The target is a bacterial DUF2383 domain-containing protein.

Target sequence: MNVQTKTDLRPETISKLQDLGRINLDSSKGFDDAAEHVKNPHLADLFRELATERRSQLNELNTFIDVNGEDTVVQGSYAAKFHRMWMKFRDSVSSDNAHTILSEAEYGEDQIKEAYEDALKETAGSPMNDVLQKQYAQVKSAHDRVRDLRDTTASK

Starting minibinder sequence: DDDDDDDDLREILDLMYSSKRIIASSSKEDEAAAYQELARRAKKLADKLSSRGNSELAAGARVYEKSLQEEYEAAKSQ

The predicted pose of the binder on its target:
């Protein structure tokens, strides 16, 4: 029975890497958008840092997908129409946009954190597990940081 | 009051995230019906928020409802 290696992964492992890749791409785009709409320059810098981190995670996943001869992720599930709906919603709310943007960010990071937790369960024993655990730690750290910042803001 | 506003925002975020998941998993044939149902949910949420006195988030939910209705009309005409 053949043991998986990082260059000979099972199809279900590849599929999970592609799922995580799409989520990372969506998160990167979401953080870039958040950075453009927040007034506080320190929050904007944080969001750009997190967008870069999500892109780096995507690129790493794509490296392993590519060496397995499979289709890399170049397009997320973040449809332009949902982006426009999201922006219209945000513009229609007259509250302090920092709290709303941080709440949106925390919600999104909680979703990606959960996706990594599910992926780690489904890929237990895979040679990709060390890469996914490293990325999960980064996502969890980002989620906790965003949550703590949100909790320092007041809903208005 | 601030805790209630956070709960209200969370309900809207839940709906918006579930909207994305539902549409992403819908067949082309089911897409119009999915947008219509999501618009109905957004309307109910807007009415609920209005009855709680949260006029700001209620207005936001109505903007979202209108956006979903526009997507329903576009999907239906295909």
């Amino acid at each position: 029975m053949n043991v998986q290696t990082k260059t000979d992964l099972r199809p279900e492992t590849i599929s999970k890497l592609q799922d995580l890749g799409r989520i990372n791409l969506d998160s990167s785009k979401g953080f870039d958008d958040a950075a453009e709409h927040v007034k506080n320059p320190h929050l904007a810098d944080l969001f750009r840092e997190l967008a870069t981190e999500r892109r780096s995670q995507l690129n790493e996943l794509n490296t392993f997908i590519d060496v397995n001869g499979e289709d890399t992720v170049v397009q997320g599930s973040y449809a332009a129409k949902f982006h426009r709906m999201w922006m219209k919603f945000r513009d229609s709310v007259s509250s302090d946009n920092a709290h709303t943007i941080l709440s949106e960010a925390e919600y999104g990071e909680d979703q990606i954190k959960e996706a990594y937790e599910d992926a780690l369960k489904e890929t237990a024993g895979s040679p990709m597990n060390d890469v996914l655990q490293k990325q999960y730690a980064q996502v969890k750290s980002a989620h906790d940081r965003v949550r703590d910042l949100r909790d320092t803001t007041a809903s208005k | 009051d601030d805790d209630d506003d956070d709960d209200d925002l969370r309900e809207i975020l839940d709906l918006m995230y579930s909207s994305k998941r539902i549409i992403a998993s819908s067949s082309k044939e089911d897409e119009a019906a999915a947008y219509q149902e999501l618009a109905r949910r957004a309307k109910k949420l807007a009415d609920k928020l209005s009855s709680r006195g949260n006029s700001e988030l209620a207005a936001g939910a109505r903007v979202y409802e209108k956006s979903l209705q526009e997507e329903y009309e576009a999907a239906k005409s295909q």

All structures and outcomes here are computed, so any statement about binding is a prediction that no experiment has tested.

Step 1. What does Asp2Asn, at the start of the binder's first helix, do to the interface?

Result: The change is predicted to be neutral. Asp2 only grazes the target's Ser155, and Asn2 grazes Ser155 and Lys156. Elsewhere, binder Ala24 settles against target Tyr78. So peripheral a contact probably has little use for the charge, and the starting design remains the current lead.

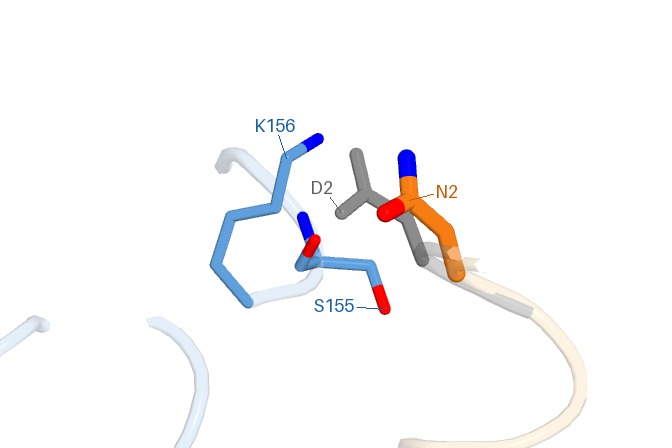
Asp2Asn beside target Ser155 and Lys156, with the old side chain in gray, the new one in orange and target residues in blue. Each close-up shows one of several predicted models, with close polar atoms joined by dashes; the text goes by what most predictions agree on, which may be fewer bonds.

Step 2. How does the binder fare with Tyr17Leu/Ser18Glu/Lys20Met/Ala24Met, all in its first helix?

Result: The modelled interface improves, and this variant becomes the current lead. Lys20 gives up a salt bridge to the target's Asp26, while Met20 lies against Tyr78 and Phe82, aromatic rings that suit a flexible, nonpolar side chain. Tyr17 rests on target Trp86, Tyr107, Gly108 and Gln111, of which the smaller Leu17 keeps only Gln111. Met24 brushes the target's Ser77 and Ala79, and position 18 has no lasting contact either way. Binder Asp14 also gains a backbone hydrogen bond to target Tyr107. The new nonpolar packing may help, but no single change can be credited.

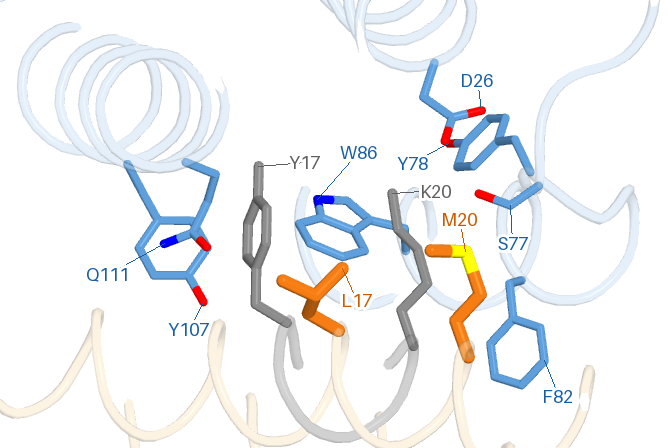
Tyr17Leu and Lys20Met with target Asp26, Tyr78, Phe82, Trp86, Tyr107 and Gln111.

Step 3. What follows from Leu9Met/Ile23Val/Ala61Leu/Glu71Arg, spread over the binder's first and third helices?

Result: A large loss is predicted, with no reliable placement of the binder. In the current lead, Leu9 sits against the target's Phe89 and Ser103, Ile23 meets Phe82, and Ala61 just reaches Phe89. Glu71 lies on target Met85 and forms a salt bridge with Lys81. Arginine there would face a like charge, and leucine at 61 might crowd the helices, but the causes cannot be separated.

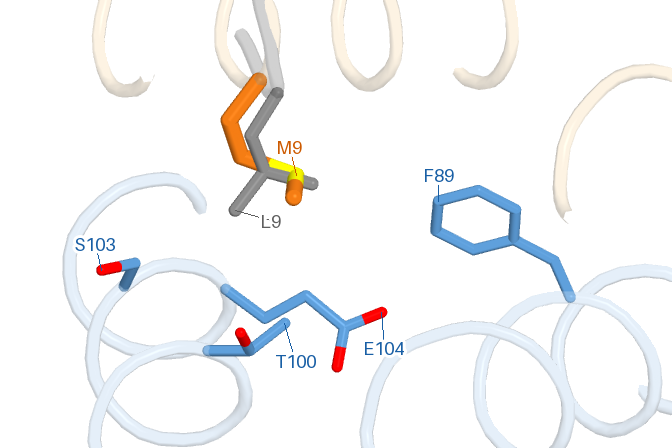
Leu9Met overlaid on the earlier pose, with target Phe89, Thr100, Ser103 and Glu104.

Step 4. What is the effect of Leu57Val/Val63Tyr/Tyr64Gln/Ser67Gln, along the binder's third helix?

Result: The set is predicted to be strongly deleterious, leaving the binding mode unresolved. Before the changes, Leu57 contacts the target's Val93, Val63 lies against Lys88 and Ser92, and Tyr64 and Ser67 both meet Met85. Glutamine offers methionine less nonpolar surface than a tyrosine ring does, and tyrosine may be too large at 63. Either could contribute.

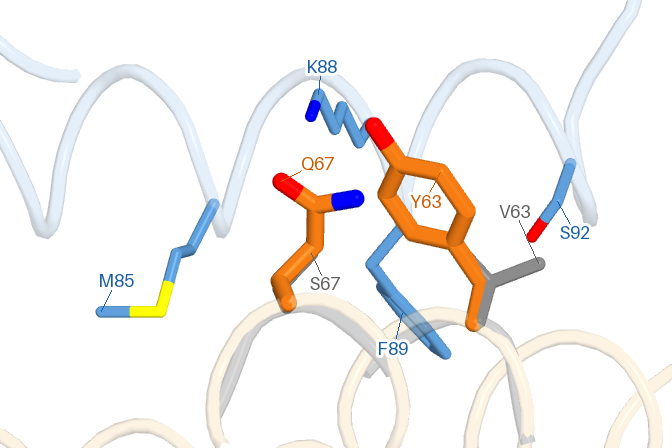
Val63Tyr and Ser67Gln overlaid on the earlier pose, with target Met85, Lys88, Phe89 and Ser92.

Step 5. How does Gly60Asp, in the binder's third helix, affect the complex?

Result: The modelled interface deteriorates sharply, and no dependable pose emerges. Gly60 makes only faint contact with the target's Phe89, Ser92 and Val93. A glycine can matter for the space it leaves, and aspartate would put both bulk and charge against a largely nonpolar patch.

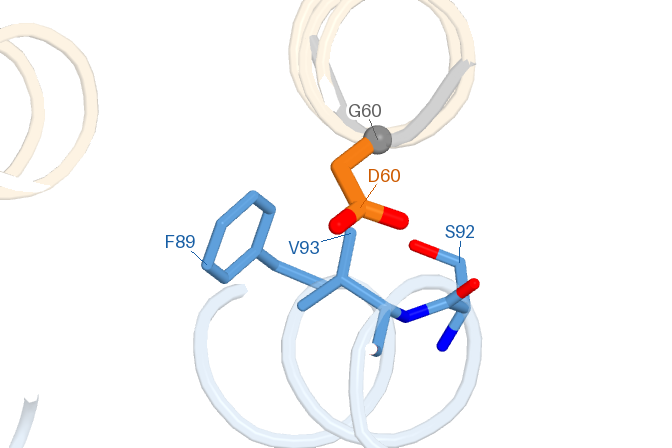
Gly60Asp overlaid on the earlier pose, with target Phe89, Ser92 and Val93.

Step 6. What happens with Gly60Asn at the same binder position?

Result: This is predicted to be very harmful, again without a trustworthy pose. Asparagine is about the size of aspartate but uncharged, so charge alone cannot account for both losses. More likely, the close approach to the target's Phe89, Ser92 and Val93 leaves no room for a polar side chain of this size. Gly60 stays.

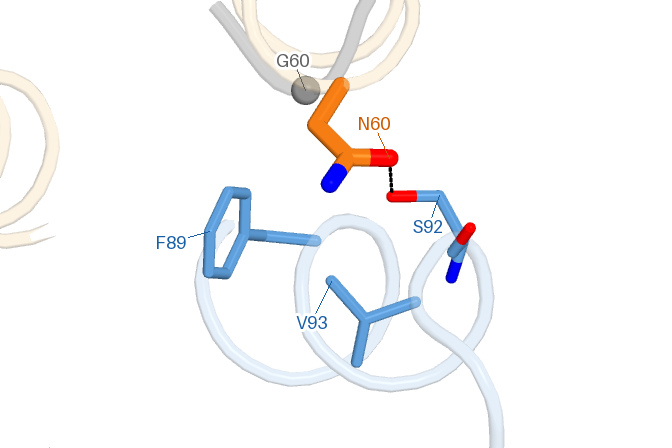
Gly60Asn with target Phe89, Ser92 and Val93.

Step 7. Where does Ile12Val/Leu13Phe/Met20Lys/Ser67Asp, in the first and third helices, leave the binder?

Result: The combination is predicted to be harmless but no better, so it is not carried forward. Val12 keeps the contact of Ile12 with the target's Phe89. Phe13 meets Trp86, Glu104 and Tyr107, as Leu13 does, and adds Ser103. Lys20 loses the methionine's contact with Tyr78, but retains Phe82 and hydrogen-bonds to Ser77. Asp67 stays on Met85 and adds a salt bridge to Lys88. Positions 12 and 13 remain nonpolar, which may explain the tolerance, though gains and losses could also be cancelling.

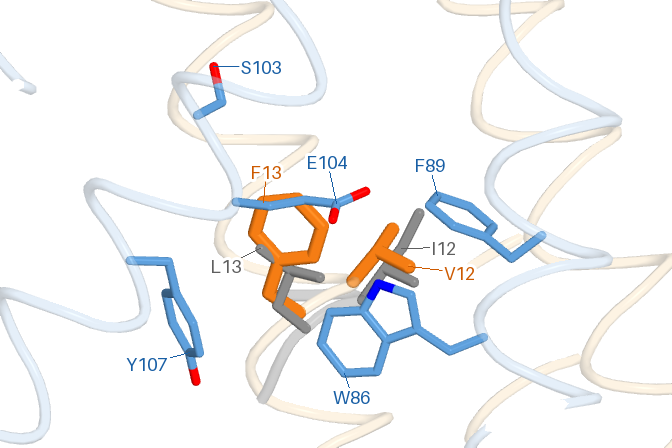
Leu13Phe and Ile12Val with target Trp86, Phe89, Ser103, Glu104 and Tyr107.

Step 8. What comes of Glu56Arg, near the start of the binder's third helix?

Result: The change is predicted to be beneficial and joins the current lead. Glu56 only skims the target's Val93 and Asn97, whereas Arg56 hydrogen-bonds to the backbone of Val93 and to Thr100. Arginine is long and ends in hydrogen-bond donors, so it can serve a backbone carbonyl as glutamate cannot. That is the likely source of the gain.

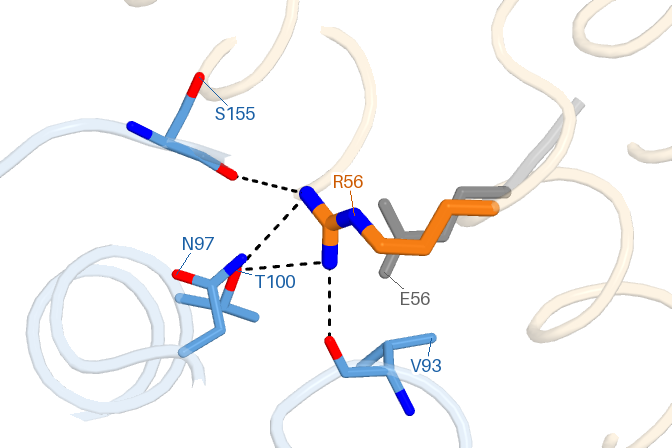
Glu56Arg with target Val93, Asn97, Thr100 and Ser155.

Step 9. How does the interface respond to Asp5His/Ile12Trp/Leu17His/Ser19Tyr in the binder's first helix?

Result: It deteriorates severely in the model, which cannot settle on a pose. In the current lead, Asp5 rests on the target's Ser155, Ile12 on Phe89, and Leu17 on Tyr107 and Gln111, while Ser19 lightly touches Phe82. Every replacement brings a ring. Crowding is plausible, especially from tryptophan at 12, but no change is tested alone.

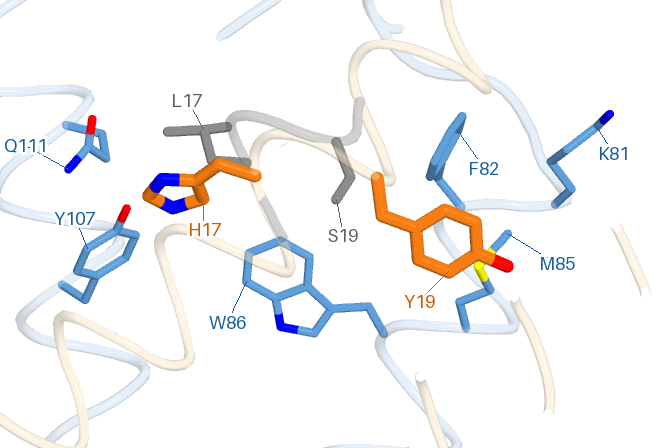
Leu17His and Ser19Tyr overlaid on the earlier pose, with target Phe82, Trp86, Tyr107 and Gln111.

Step 10. What does Asp14Glu do in the middle of the binder's first helix?

Result: The predicted loss is large. Asp14 lies against the target's Tyr107 and hydrogen-bonds to it, but Glu14 holds no stable contact, and the binder shifts. Binder Asp6 loses its hold on target His99 and Ser103. New contacts, from binder Ser19 to target Phe82 and from Ile23 and Glu31 to Tyr78, do not compensate. Since the charge is unchanged, the shorter reach of aspartate seems to be what fits.

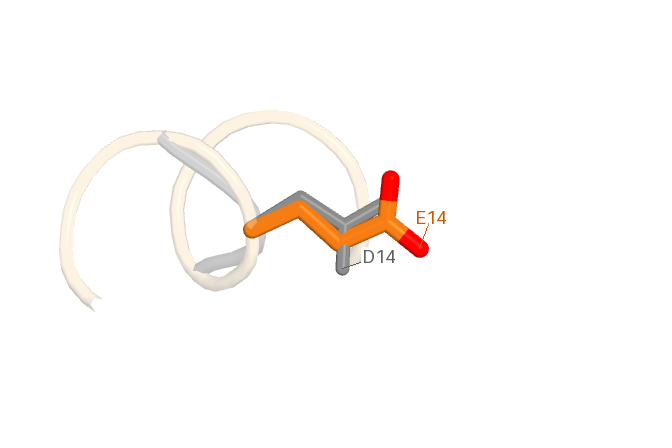
Asp14Glu, with the old binder overlaid on the new pose and no target residue near enough to draw.

Step 11. What is the outcome of Asp2Leu/Asp6Asn/Ile12Gln/Met16Lys, in the binder's first helix?

Result: Together they are predicted to be highly deleterious, and the binder finds no convincing position. In the current lead, Asp2 touches the target's His99 and hydrogen-bonds to Ser155, and Asp6 hydrogen-bonds to His99 and Ser103. Ile12 and Met16 cover Phe89, with Met16 also on Trp86. Leucine cannot make side-chain hydrogen bonds, while glutamine and lysine would bury polar groups against aromatic rings. Any of these could matter.

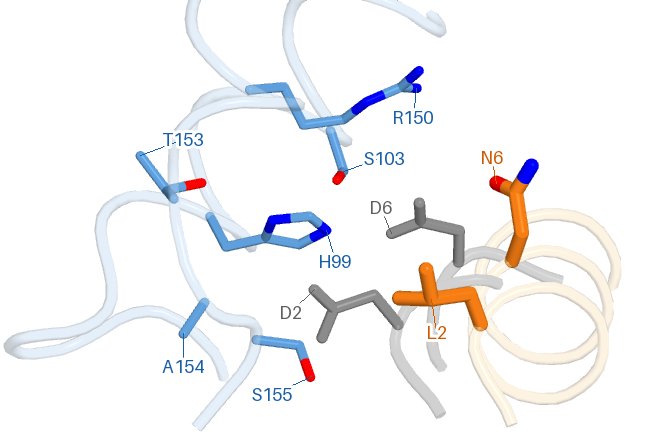
Asp6Asn and Asp2Leu overlaid on the earlier pose, with target His99, Ser103 and Ser155.

Step 12. How does the design fare with Arg10Asn in its first helix?

Result: This single change is predicted to be very harmful, and the pose becomes uncertain. Arg10 forms salt bridges with the target's Glu106 and Asp110 while lying along Tyr107. Short, neutral asparagine presumably can neither reach nor complement that acidic patch.

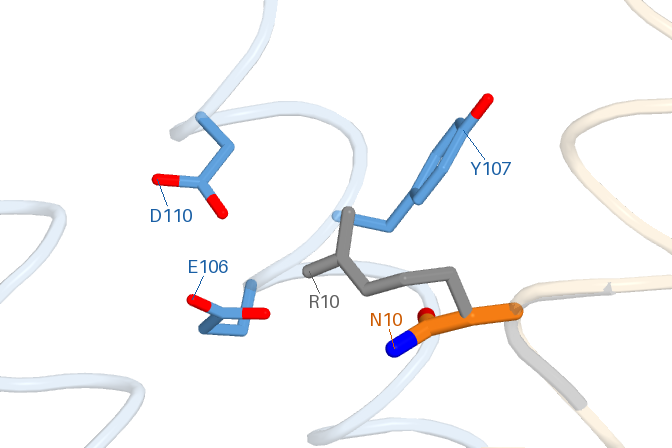
Arg10Asn overlaid on the earlier pose, with target Glu106, Tyr107 and Asp110.

Step 13. What happens with Asp6Gln/Arg10Lys/Asp14Tyr/Val63Tyr, across the binder's first and third helices?

Result: The model predicts a heavy loss and gives no reliable arrangement. The changes disturb Asp6 at the target's His99 and Ser103, Arg10 at Glu106 and Asp110, Asp14 at Tyr107, and Val63 at Lys88 and Ser92. Positions 10 and 14 are each already sensitive alone, so this does not show whether lysine could stand in for arginine.

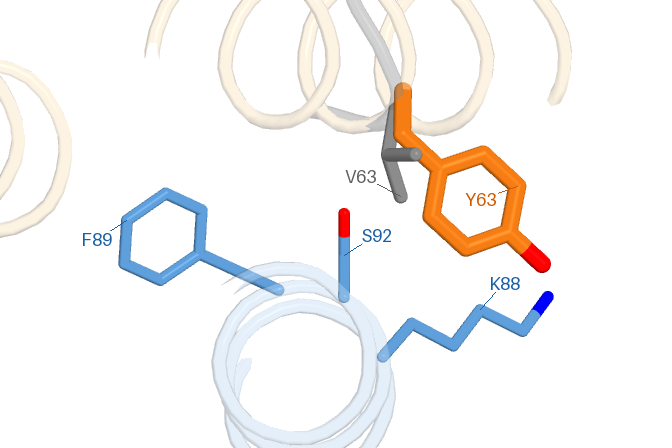
Val63Tyr overlaid on the earlier pose, with target Lys88, Phe89 and Ser92.

Step 14. What is the effect of Leu57Ile in the binder's third helix?

Result: The modelled interface deteriorates, and Leu57 is kept. Both side chains contact the target's Val93. The variant even adds contacts, from binder Ile23 and Glu31 to target Tyr78 and from Glu71 to Lys81, so the contacts do not explain the loss. Isoleucine branches closer to the backbone and may sit less comfortably in the helix.

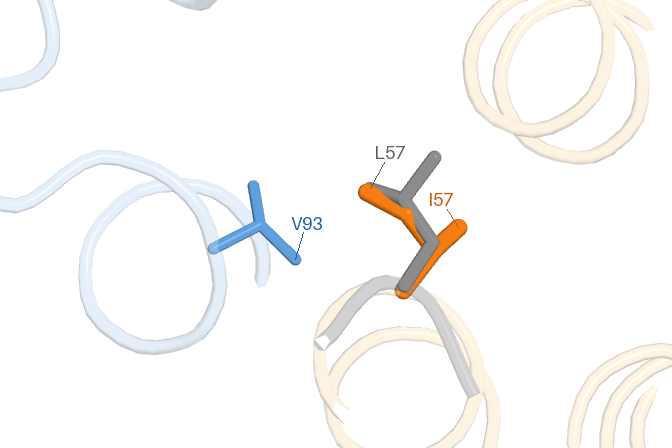
Leu57Ile with target Val93.

Step 15. What follows from Ile23Ala/Ala59Pro/Tyr64Lys/Leu68Glu, in the binder's first and third helices?

Result: A major loss is predicted, with no credible pose. In the current lead, Ile23 meets the target's Phe82 and Tyr64 meets Met85, while Ala59 and Leu68 only brush Ser92 and Met85 respectively. The changes trim one nonpolar contact, put charges beside the methionine and insert a helix-breaking proline. Their shares of the loss are unknown.

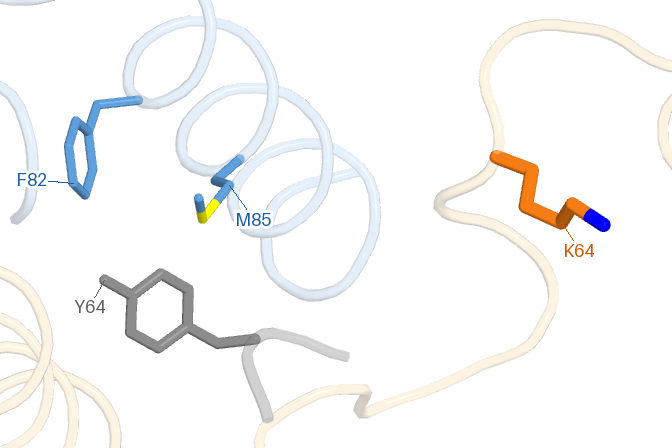
Tyr64Lys overlaid on the earlier pose, with target Phe82 and Met85.

Step 16. What does Asp2Asn do in the first helix of the current lead?

Result: It is predicted to be neutral, as in step 1, and is not adopted. Like Asp2, Asn2 touches the target's His99 and hydrogen-bonds to Ser155. It adds a bond to the backbone of Thr153, while binder Leu13 loses a backbone hydrogen bond to target Tyr107. Either small polar residue appears to serve.

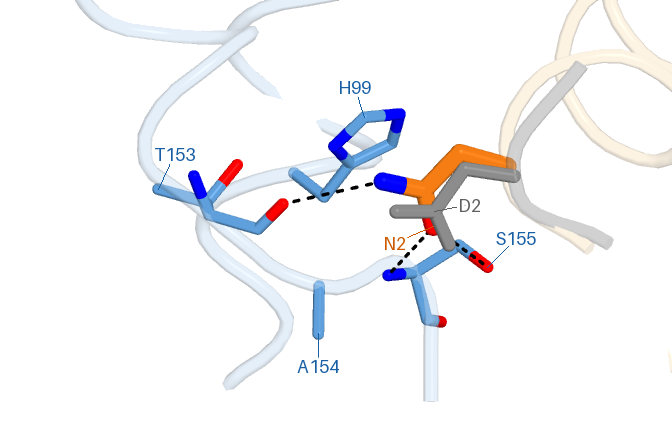
Asp2Asn with target His99, Thr153, Ala154 and Ser155.

Step 17. How does Arg56Asp, in the binder's third helix, affect the interface?

Result: The change is predicted to be harmful, so Arg56 stays. Its hydrogen bonds to the target's Val93 backbone and Thr100 disappear, and Asp56 merely grazes Val93 and Ser94. Binder Asp6 also loses its bond to target Ser103, although Ser19 gains contact with Phe82 and Glu71 with Lys81. With both acidic residues trailing arginine, this site seems to favor a long hydrogen-bond donor.

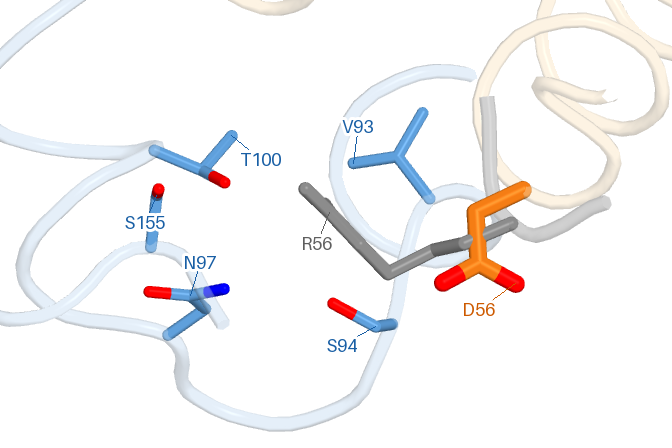
Arg56Asp with target Val93, Ser94, Asn97 and Thr100.

Step 18. What comes of Asp2Asn/Ile12Ala/Met16Gln/Ala34Val, in the binder's first and second helices?

Result: The modelled interface deteriorates greatly, and the binder cannot be placed with confidence. Asp2Asn, beside the target's His99 and Ser155, is neutral alone, and Ala34 has no lasting target contact. Suspicion therefore falls on shrinking Ile12 and making Met16 polar, which would weaken the cover over target Phe89 and Trp86. An effect of Val34 on the binder's fold is also possible.

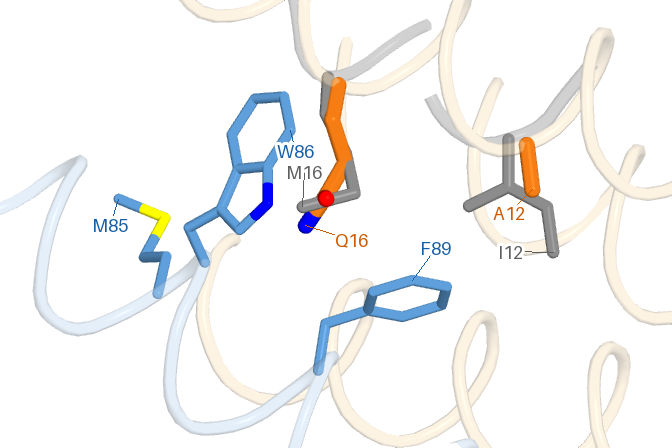
Met16Gln and Ile12Ala overlaid on the earlier pose, with target Met85, Trp86 and Phe89.

The best design overall comes from step 8 and carries Tyr17Leu/Ser18Glu/Lys20Met/Ala24Met/Glu56Arg. Its predicted interface is confident and far better than that of the starting design.

Final sequence: DDDDDDDDLREILDLMLESMRIIMSSSKEDEAAAYQELARRAKKLADKLSSRGNSRLAAGARVYEKSLQEEYEAAKSQ

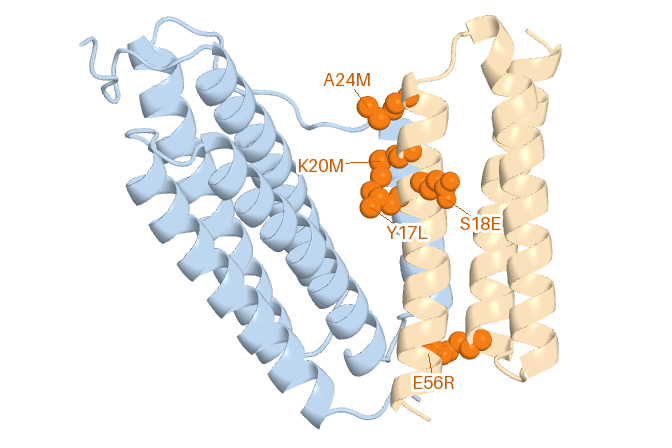
The final complex, with the target in pale blue, the binder in pale orange and side chains that differ from the start as orange spheres.

The predictions favor a binder whose first helix lays nonpolar side chains along the target's aromatic residues: Leu9, Ile12, Leu13 and Met16 over Phe89 and Trp86, Leu17 at Tyr107, and Met20, Ile23 and Met24 over Phe82 and Tyr78. On the third helix, Leu57 covers target Val93 and Tyr64 covers Met85, with glycine at 60 allowing a close approach. Around this core they favor polar residues of the right reach: Arg10 for the target's Glu106 and Asp110, Asp14 for Tyr107, and Arg56 for the Val93 backbone and Thr100. Binder Asp6 at target His99 and Ser103, and Glu71 at Lys81, also take part, though neither is tested alone. Position 2 accepts aspartate or asparagine.

The clearest things to avoid in the binder are aspartate or asparagine at 60, asparagine at 10, glutamate at 14, an acidic residue at 56 and isoleucine at 57. Less certainly, because the changes come in groups, the predictions also disfavor polar or charged residues at 12, 16 and 64, and large rings at 12 and 63.